The target is a DUF1059 domain-containing protein from Haloferacales.

Target sequence: MDRNIVYIGDCLYECGFSVSVGNEDQAVEQLCEHHWDTHRLAIDPLDVSQFLQRRSYHGGRRSTNVSSKGLLS

Starting nanobody, numbered sequentially along the chain: EVQLVESGGGQVETGGSLRLSCQASGSTSSIWFMAWFRQRPGKEREFVATIYFSNGRTTYGSSVKGRFTISRDNAKSTVYLQMNSLKPEDTAVYYCYAFSRFGQSWGQGTQVTVSS

Structure prediction before any mutation:
């Protein structure tokens, strides 16, 4: 678990679905499953991973800060 | 990578039952869900059923809901498609599909023929 990072992603079709979780693989999986389940689209997990927003929080507390480090996979 | 091998296809009479199997190999611990598709003569490939590995949830295409059941062996990367109350319109090539962190994989397909 990536304890200092929250991974955030929205549906490519902007249908209102989004994920916000502390594990990158879980975020990618949930987005891929959503697109499959709702839009019958098999999206590339590497593309999804590349487009996730990564927000860090200091000392393990949640924060609204957006960190450029969140672009690293 | 994930490799898929279907089995269990064949000929069966209308009203009959058939069970398809799909065995996955390779990077099977990376699989997120598996599914069945079919391609009927003269038609585009269509969705049949999905099973999600994280929680066992299943979904079905409207033409097969209530008649087909997708299931998974508890400890294995093998999924099944139990097909009951078969009709001539279920005649198709059935394809196994897996989606993992490495992308999608397709089997070669197995023919199912439902005679009247």
């Amino acid at each position: 678990m990536d304890r200092n990072i929250v991974y955030i992603g929205d549906c490519l079709y902007e249908c209102g679905f989004s994920v916000s979780v502390g594990n990158e693989d879980q975020a990618v999986e949930q987005l891929c499953e959503h697109h499959w389940d709702t839009h019958r689209l098999a999206i590339d997990p590497l593309d999804v991973s590349q487009f996730l927003q990564r927000r860090s929080y200091h000392g393990g507390r949640r924060s609204t800060n957006v960190s450029s480090k969140g672009l690293l996979s | 990578e994930v490799q898929l091998v279907e089995s269990g296809g064949g000929q069966v009479e209308t009203g009959g039952s058939l069970r398809l199997s799909c065995q996955a190999s390779g990077s099977t611990s990376s699989i997120w869900f598996m599914a069945w598709f079919r391609q009927r003569p003269g038609k585009e490939r269509e969705f049949v059923a999905t099973i999600y590995f994280s929680n066992g949830r299943t979904t079905y295409g409207s033409s097969v809901k209530g008649r087909f059941t997708i299931s998974r062996d508890n400890a294995k990367s093998t999924v099944y498609l139990q097909m009951n109350s078969l009709k001539p319109e279920d005649t198709a090539v059935y394809y196994c599909y897996a989606f993992s962190r490495f992308g999608q994989s397709w089997g070669q397909g197995t023919q199912v023929t439902v005679s009247s």

All structures and changes in binding described here are computational predictions, and none has been checked by experiment.

Round 1 changes phenylalanine 53 to histidine in the binder's CDR2, and predicted affinity falls relative to the starting design, which serves as the reference. Phe53 has no persistent contact with the target, and the histidine variant cannot be placed with confidence, so the contacts do not explain the loss. The replacement is dropped.

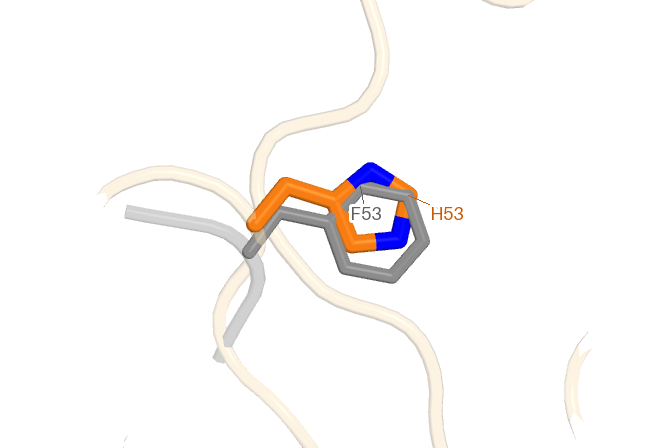
Phenylalanine 53 to histidine, with the old side chain in gray and the new one in orange; target residues, blue in these close-ups, are too distant to appear here. Here and below, any dashes link polar atoms that lie close in one sampled model; the text goes by what most predictions agree on, which may be fewer bonds.

In round 2, CDR2 tyrosine 52 to serine lowers predicted affinity sharply. In the reference, Tyr52 lies against Glu33, Trp36 and Asp37 on a target helix and hydrogen-bonds to Asp37. The variant has no reliable pose. Serine keeps a hydroxyl but presumably lacks both the reach for that bond and the broad surface of the ring, so Tyr52 stays.

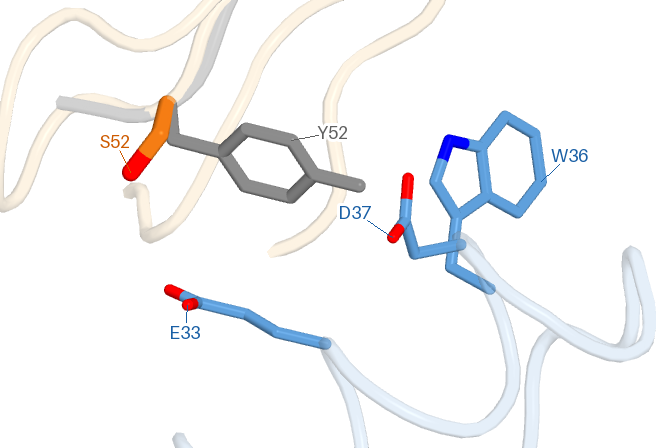
Tyrosine 52 to serine, overlaid on the reference pose beside target Glu33, Trp36 and Asp37.

Round 3 takes threonine 50 to tryptophan, also in CDR2, with a large fall in predicted affinity. Thr50 both rests against and hydrogen-bonds to target Trp36, which is also flanked by binder Phe33, Phe37, Phe47, Tyr52 and Tyr97. No dependable complex emerges for the variant, which is set aside. A bulky indole probably intrudes on the space that the target's own tryptophan occupies.

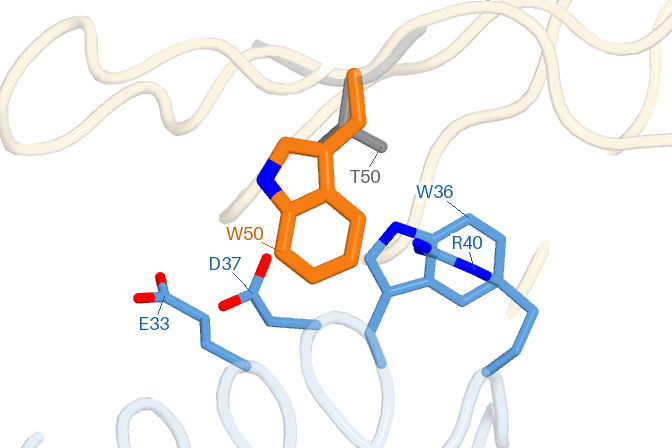
Threonine 50 to tryptophan, overlaid on the reference pose near target Glu33, Trp36, Asp37 and Arg40.

With serine 54 to arginine in round 4, predicted affinity rises. This CDR2 serine only grazes target Glu29 and Glu33, whereas arginine lies along Glu29 and forms a salt bridge with Glu33. A long, positively charged side chain appears well suited to this acidic face of the helix. The variant becomes the reference.

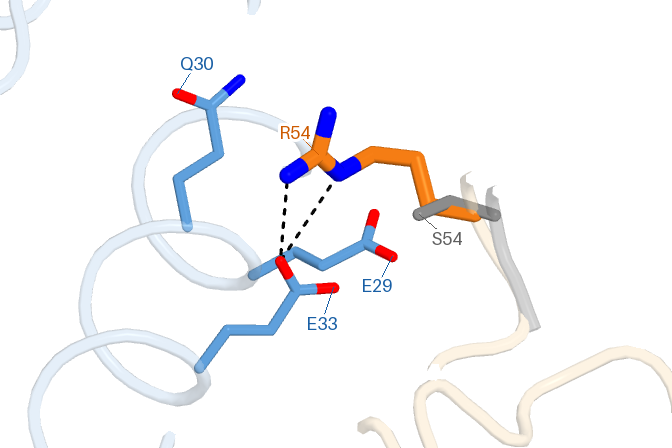
Serine 54 to arginine, with target Glu29, Gln30 and Glu33.

Round 5 replaces CDR2 threonine 59 with arginine, and predicted affinity drops steeply. Thr59 makes only marginal contact with target Asp37, and the arginine variant's pose is uncertain. Binder Arg57 already pairs with Asp37, so another arginine may crowd it or add repulsion. The replacement is not kept.

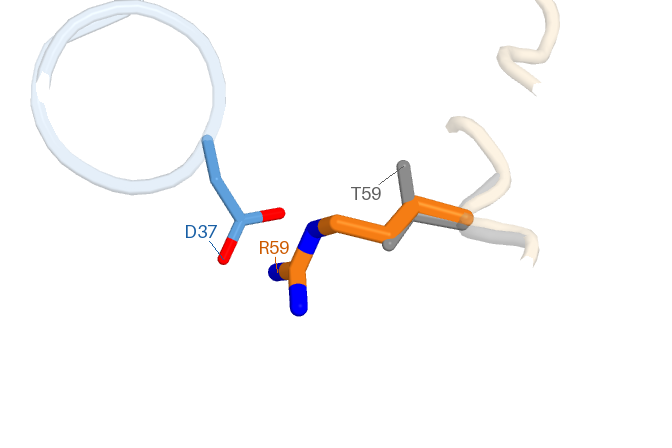
Threonine 59 to arginine, overlaid on the reference pose beside target Asp37.

Round 6 combines tyrosine 52 to arginine with CDR3 phenylalanine 99 to aspartate. Predicted affinity falls far below the reference, and no trustworthy pose is found. The pair removes the Tyr52 ring and its hydrogen bond to Asp37, along with the packing of Phe99 against target Cys32, Ala42 and Pro45. Aspartate seems a poor match for that largely nonpolar patch, but the loss cannot be assigned to either replacement alone. Both are discarded.

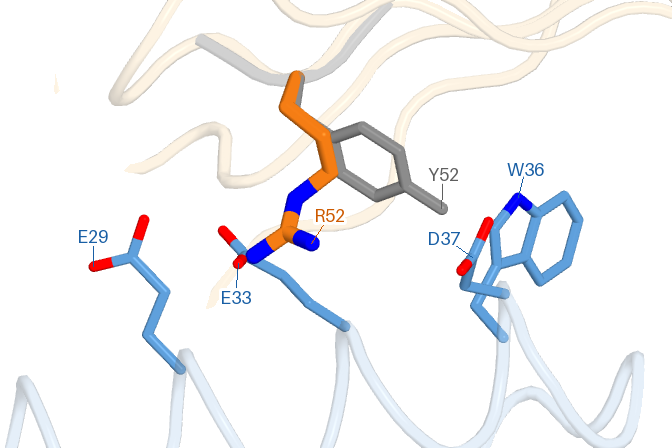
Tyrosine 52 to arginine, overlaid on the reference pose near target Glu29, Glu33, Trp36 and Asp37.

In round 7, phenylalanine 99 to tyrosine and glycine 103 to alanine, both in CDR3, together reduce predicted affinity greatly. Phe99 covers the same nonpolar patch, Gly103 just brushes target Pro45, and the variant's placement is unresolved. The added hydroxyl may be hard to bury, or the added methyl may restrict the loop; this round cannot distinguish the two. Neither is retained.

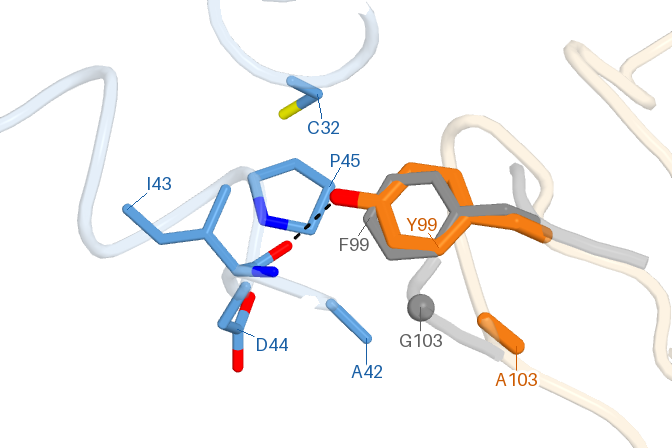
Phenylalanine 99 to tyrosine and glycine 103 to alanine, with target Cys32, Ala42, Ile43, Asp44 and Pro45.

Round 8 changes CDR1 phenylalanine 33 to proline, and predicted affinity is essentially unchanged. The ring's packing against target Glu33 and Trp36 disappears, and proline makes no lasting contact. As the pose shifts, binder Trp32 leaves Val28 and Glu29, and Arg54 stops packing against Glu29. New hydrogen bonds may compensate, running from binder Tyr52 to the Glu33 backbone and from Asn55 to Glu29 and Glu33. The reference keeps Phe33.

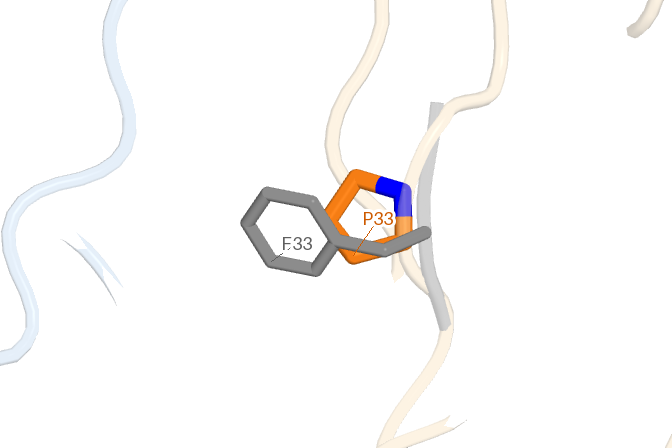
Phenylalanine 33 to proline, with the earlier binder overlaid on the new pose and no target residue near enough to draw.

Predicted affinity falls in round 9, which takes CDR3 tyrosine 97 to asparagine. Tyr97 packs against target Trp36, while the shorter asparagine has no consistent contact. The likely cost is the loss of an aromatic wall beside the indole, and Tyr97 is kept.

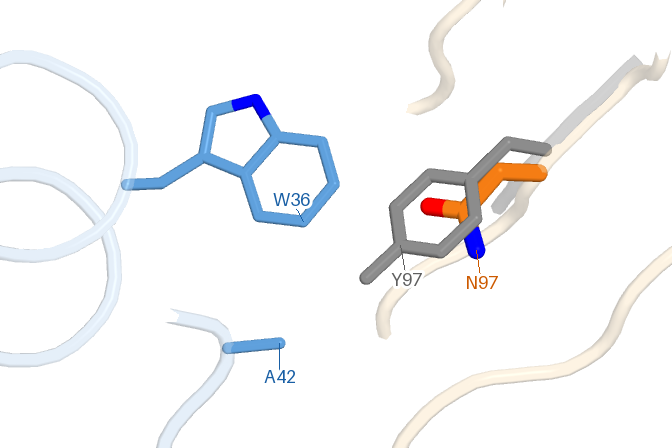
Tyrosine 97 to asparagine, with target Trp36 and Ala42.

Round 10 pairs phenylalanine 102 to tyrosine with glutamine 104 to glutamate in CDR3, and predicted affinity rises. Position 102 has no stable target contact before or after, and position 104 only skims target Ala42 in both forms. Elsewhere, binder Arg54 gains packing against Gln30. These contacts offer little explanation, and neither replacement can be credited separately. Both enter the reference.

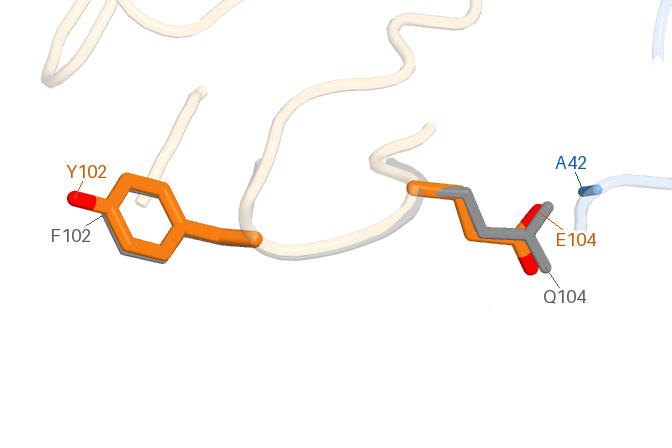
Glutamine 104 to glutamate and phenylalanine 102 to tyrosine, with target Ala42.

In round 11, phenylalanine 33 to serine accompanies tyrosine 52 to leucine, and the fall in predicted affinity is large. Both original rings contact target Glu33 and Trp36, and leucine cannot reproduce the hydrogen bond to Asp37. The variant lacks a credible pose and is dropped. Position 52 is the likelier cause, since proline is tolerated at 33, although the two effects are not isolated.

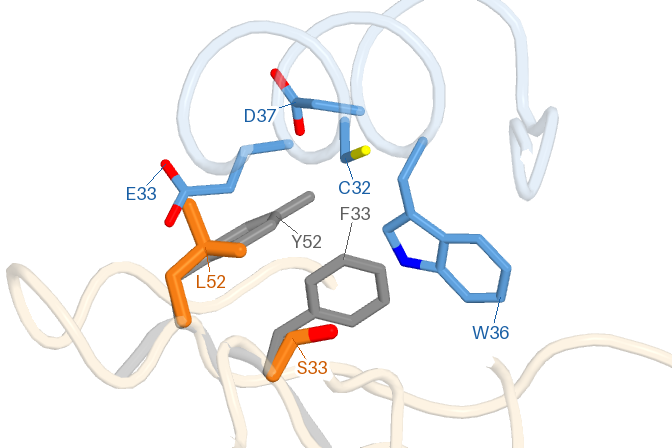
Tyrosine 52 to leucine and phenylalanine 33 to serine, overlaid on the reference pose near target Cys32, Glu33, Trp36 and Asp37.

Round 12, threonine 50 to tyrosine, brings a steep decline in predicted affinity. The binding mode becomes uncertain, leaving no clear substitute for the threonine's packing and hydrogen bond with target Trp36. Together with round 3, this suggests that the position has too little room for an aromatic ring, even one bearing a hydroxyl. Thr50 remains.

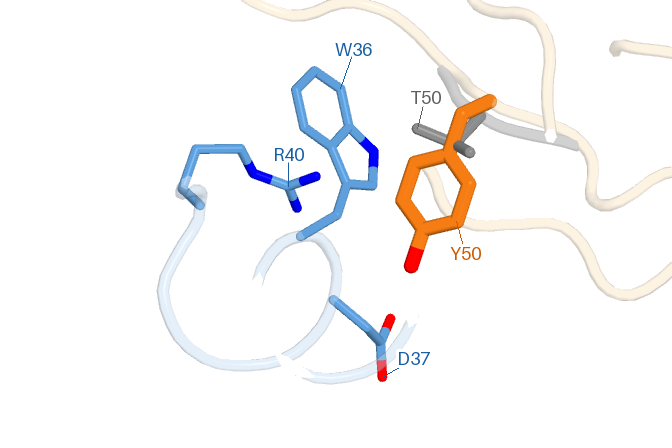
Threonine 50 to tyrosine, overlaid on the reference pose near target Trp36, Asp37 and Arg40.

Round 13 changes CDR2 asparagine 55 to serine, which raises predicted affinity. Asn55 has no regular contact in the reference, but Ser55 hydrogen-bonds to target Glu33, and the pose shifts. Binder Tyr52 gains a hydrogen bond to the Glu33 backbone, and Arg57 adds a salt bridge to its side chain. Binder Trp32 trades Val28, Glu29 and Cys32 for Asp44. The small hydroxyl side chain seems to let CDR2 gather around Glu33, and this variant becomes the reference.

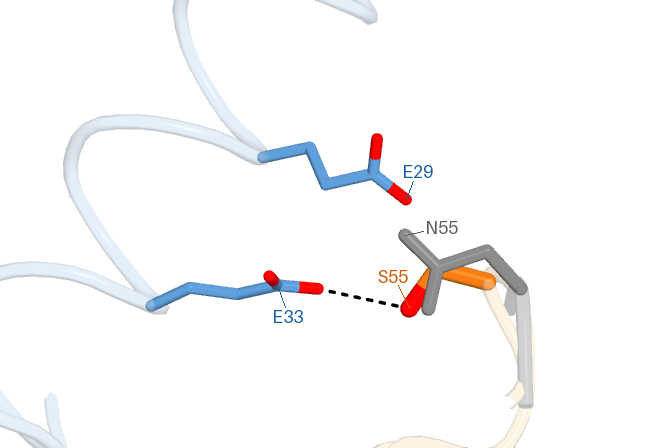
Asparagine 55 to serine, with the earlier binder overlaid on the new pose beside target Glu29 and Glu33.

In round 14, serine 55 to glycine lowers predicted affinity substantially. Glycine has no side chain to bond with target Glu33, and the links from Tyr52 to that residue's backbone and from Arg57 to its carboxylate also vanish. Binder Trp32 returns from Asp44 to Val28, Glu29 and Cys32. Small size alone thus appears insufficient, and the serine, whose hydroxyl probably anchors the arrangement, is kept.

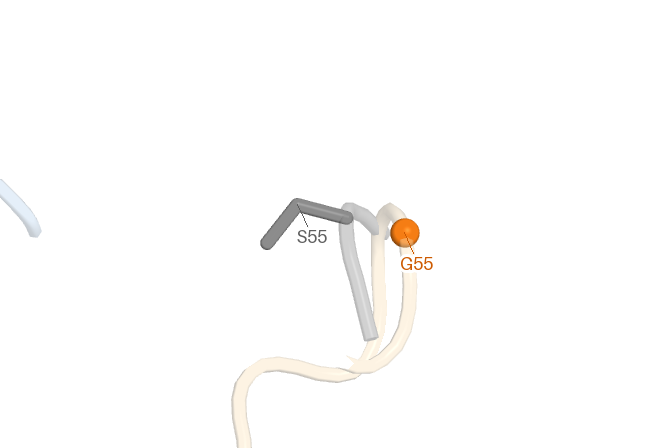
Serine 55 to glycine, with the earlier binder overlaid on the new pose and no target residue within drawing range.

Round 15 takes tyrosine 97 to arginine, and predicted affinity is much reduced. The ring that lies against target Trp36 is removed, and the variant cannot be positioned reliably. Arginine can stack on tryptophan, but this result and that for asparagine suggest that the site prefers an uncharged aromatic surface. The reference stands.

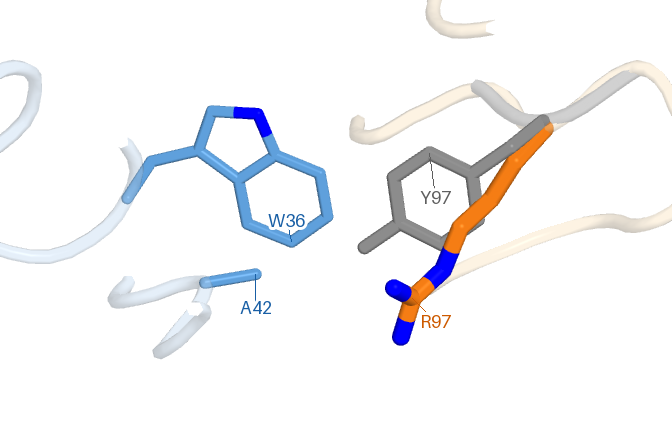
Tyrosine 97 to arginine, overlaid on the reference pose near target Trp36 and Ala42.

Round 16 returns arginine 54 to serine, and predicted affinity falls markedly. In the current reference, Arg54 only lightly touches target Glu29, and serine actually gains a hydrogen bond there. However, the pose shifts: Ser55 loses its bond to Glu33, Tyr52 loses its bond to the Glu33 backbone, and Trp32 moves from Asp44 back to Val28, Glu29 and Cys32. Arg54 may therefore support the pose indirectly, perhaps through attraction to the acidic helix, and it is retained.

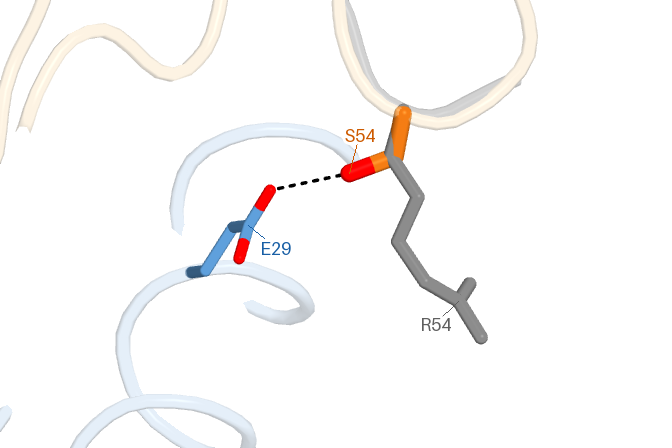
Arginine 54 to serine, with the earlier binder overlaid on the new pose beside target Glu29.

The best design overall is that of round 13, carrying Arg54, Ser55, Tyr102 and Glu104. Its interface is modelled with confidence, and its predicted affinity is far above that of the starting nanobody.

Final sequence: EVQLVESGGGQVETGGSLRLSCQASGSTSSIWFMAWFRQRPGKEREFVATIYFRSGRTTYGSSVKGRFTISRDNAKSTVYLQMNSLKPEDTAVYYCYAFSRYGESWGQGTQVTVSS

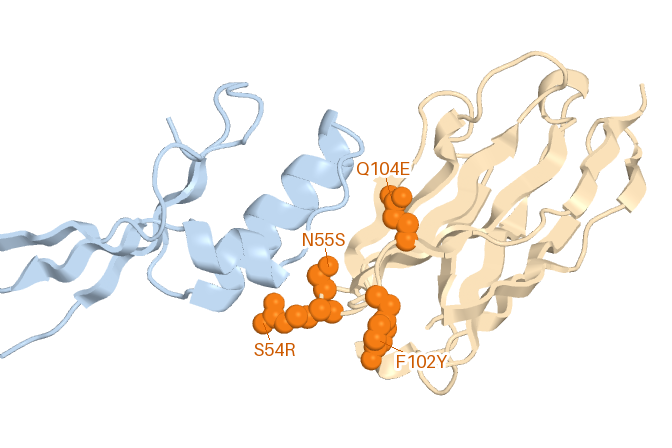
The final complex, with the target in pale blue, the binder in pale orange and side chains that differ from the start as orange spheres.

The predictions favor a binder that surrounds target Trp36 with aromatic rings, notably Tyr52 and Tyr97, beside a small, hydrogen-bonding Thr50. Phe33 and Phe37 also line this site, although Phe33 can give way to proline. The neighboring Glu33 and Asp37 call for hydrogen-bond donors and well-placed positive charge, supplied by binder Tyr52, Ser55 and Arg57, with Arg54 nearby. Large hydrophobic side chains cover the adjoining surface: binder Phe47 meets Arg40, Phe99 meets Ala42, Ile43 and Asp44, and Trp32 meets Asp44 and Pro45.

The predictions disfavor bulky rings at binder position 50, histidine at 53, a return to serine at 54, glycine at 55 and loss of the tyrosine at 52 or 97. Changes to Phe99 also fare poorly, though they are tested only in combination. Despite the target's acidity, positive charge is not favored everywhere: arginine raises predicted affinity at 54 but lowers it sharply at 59 and 97.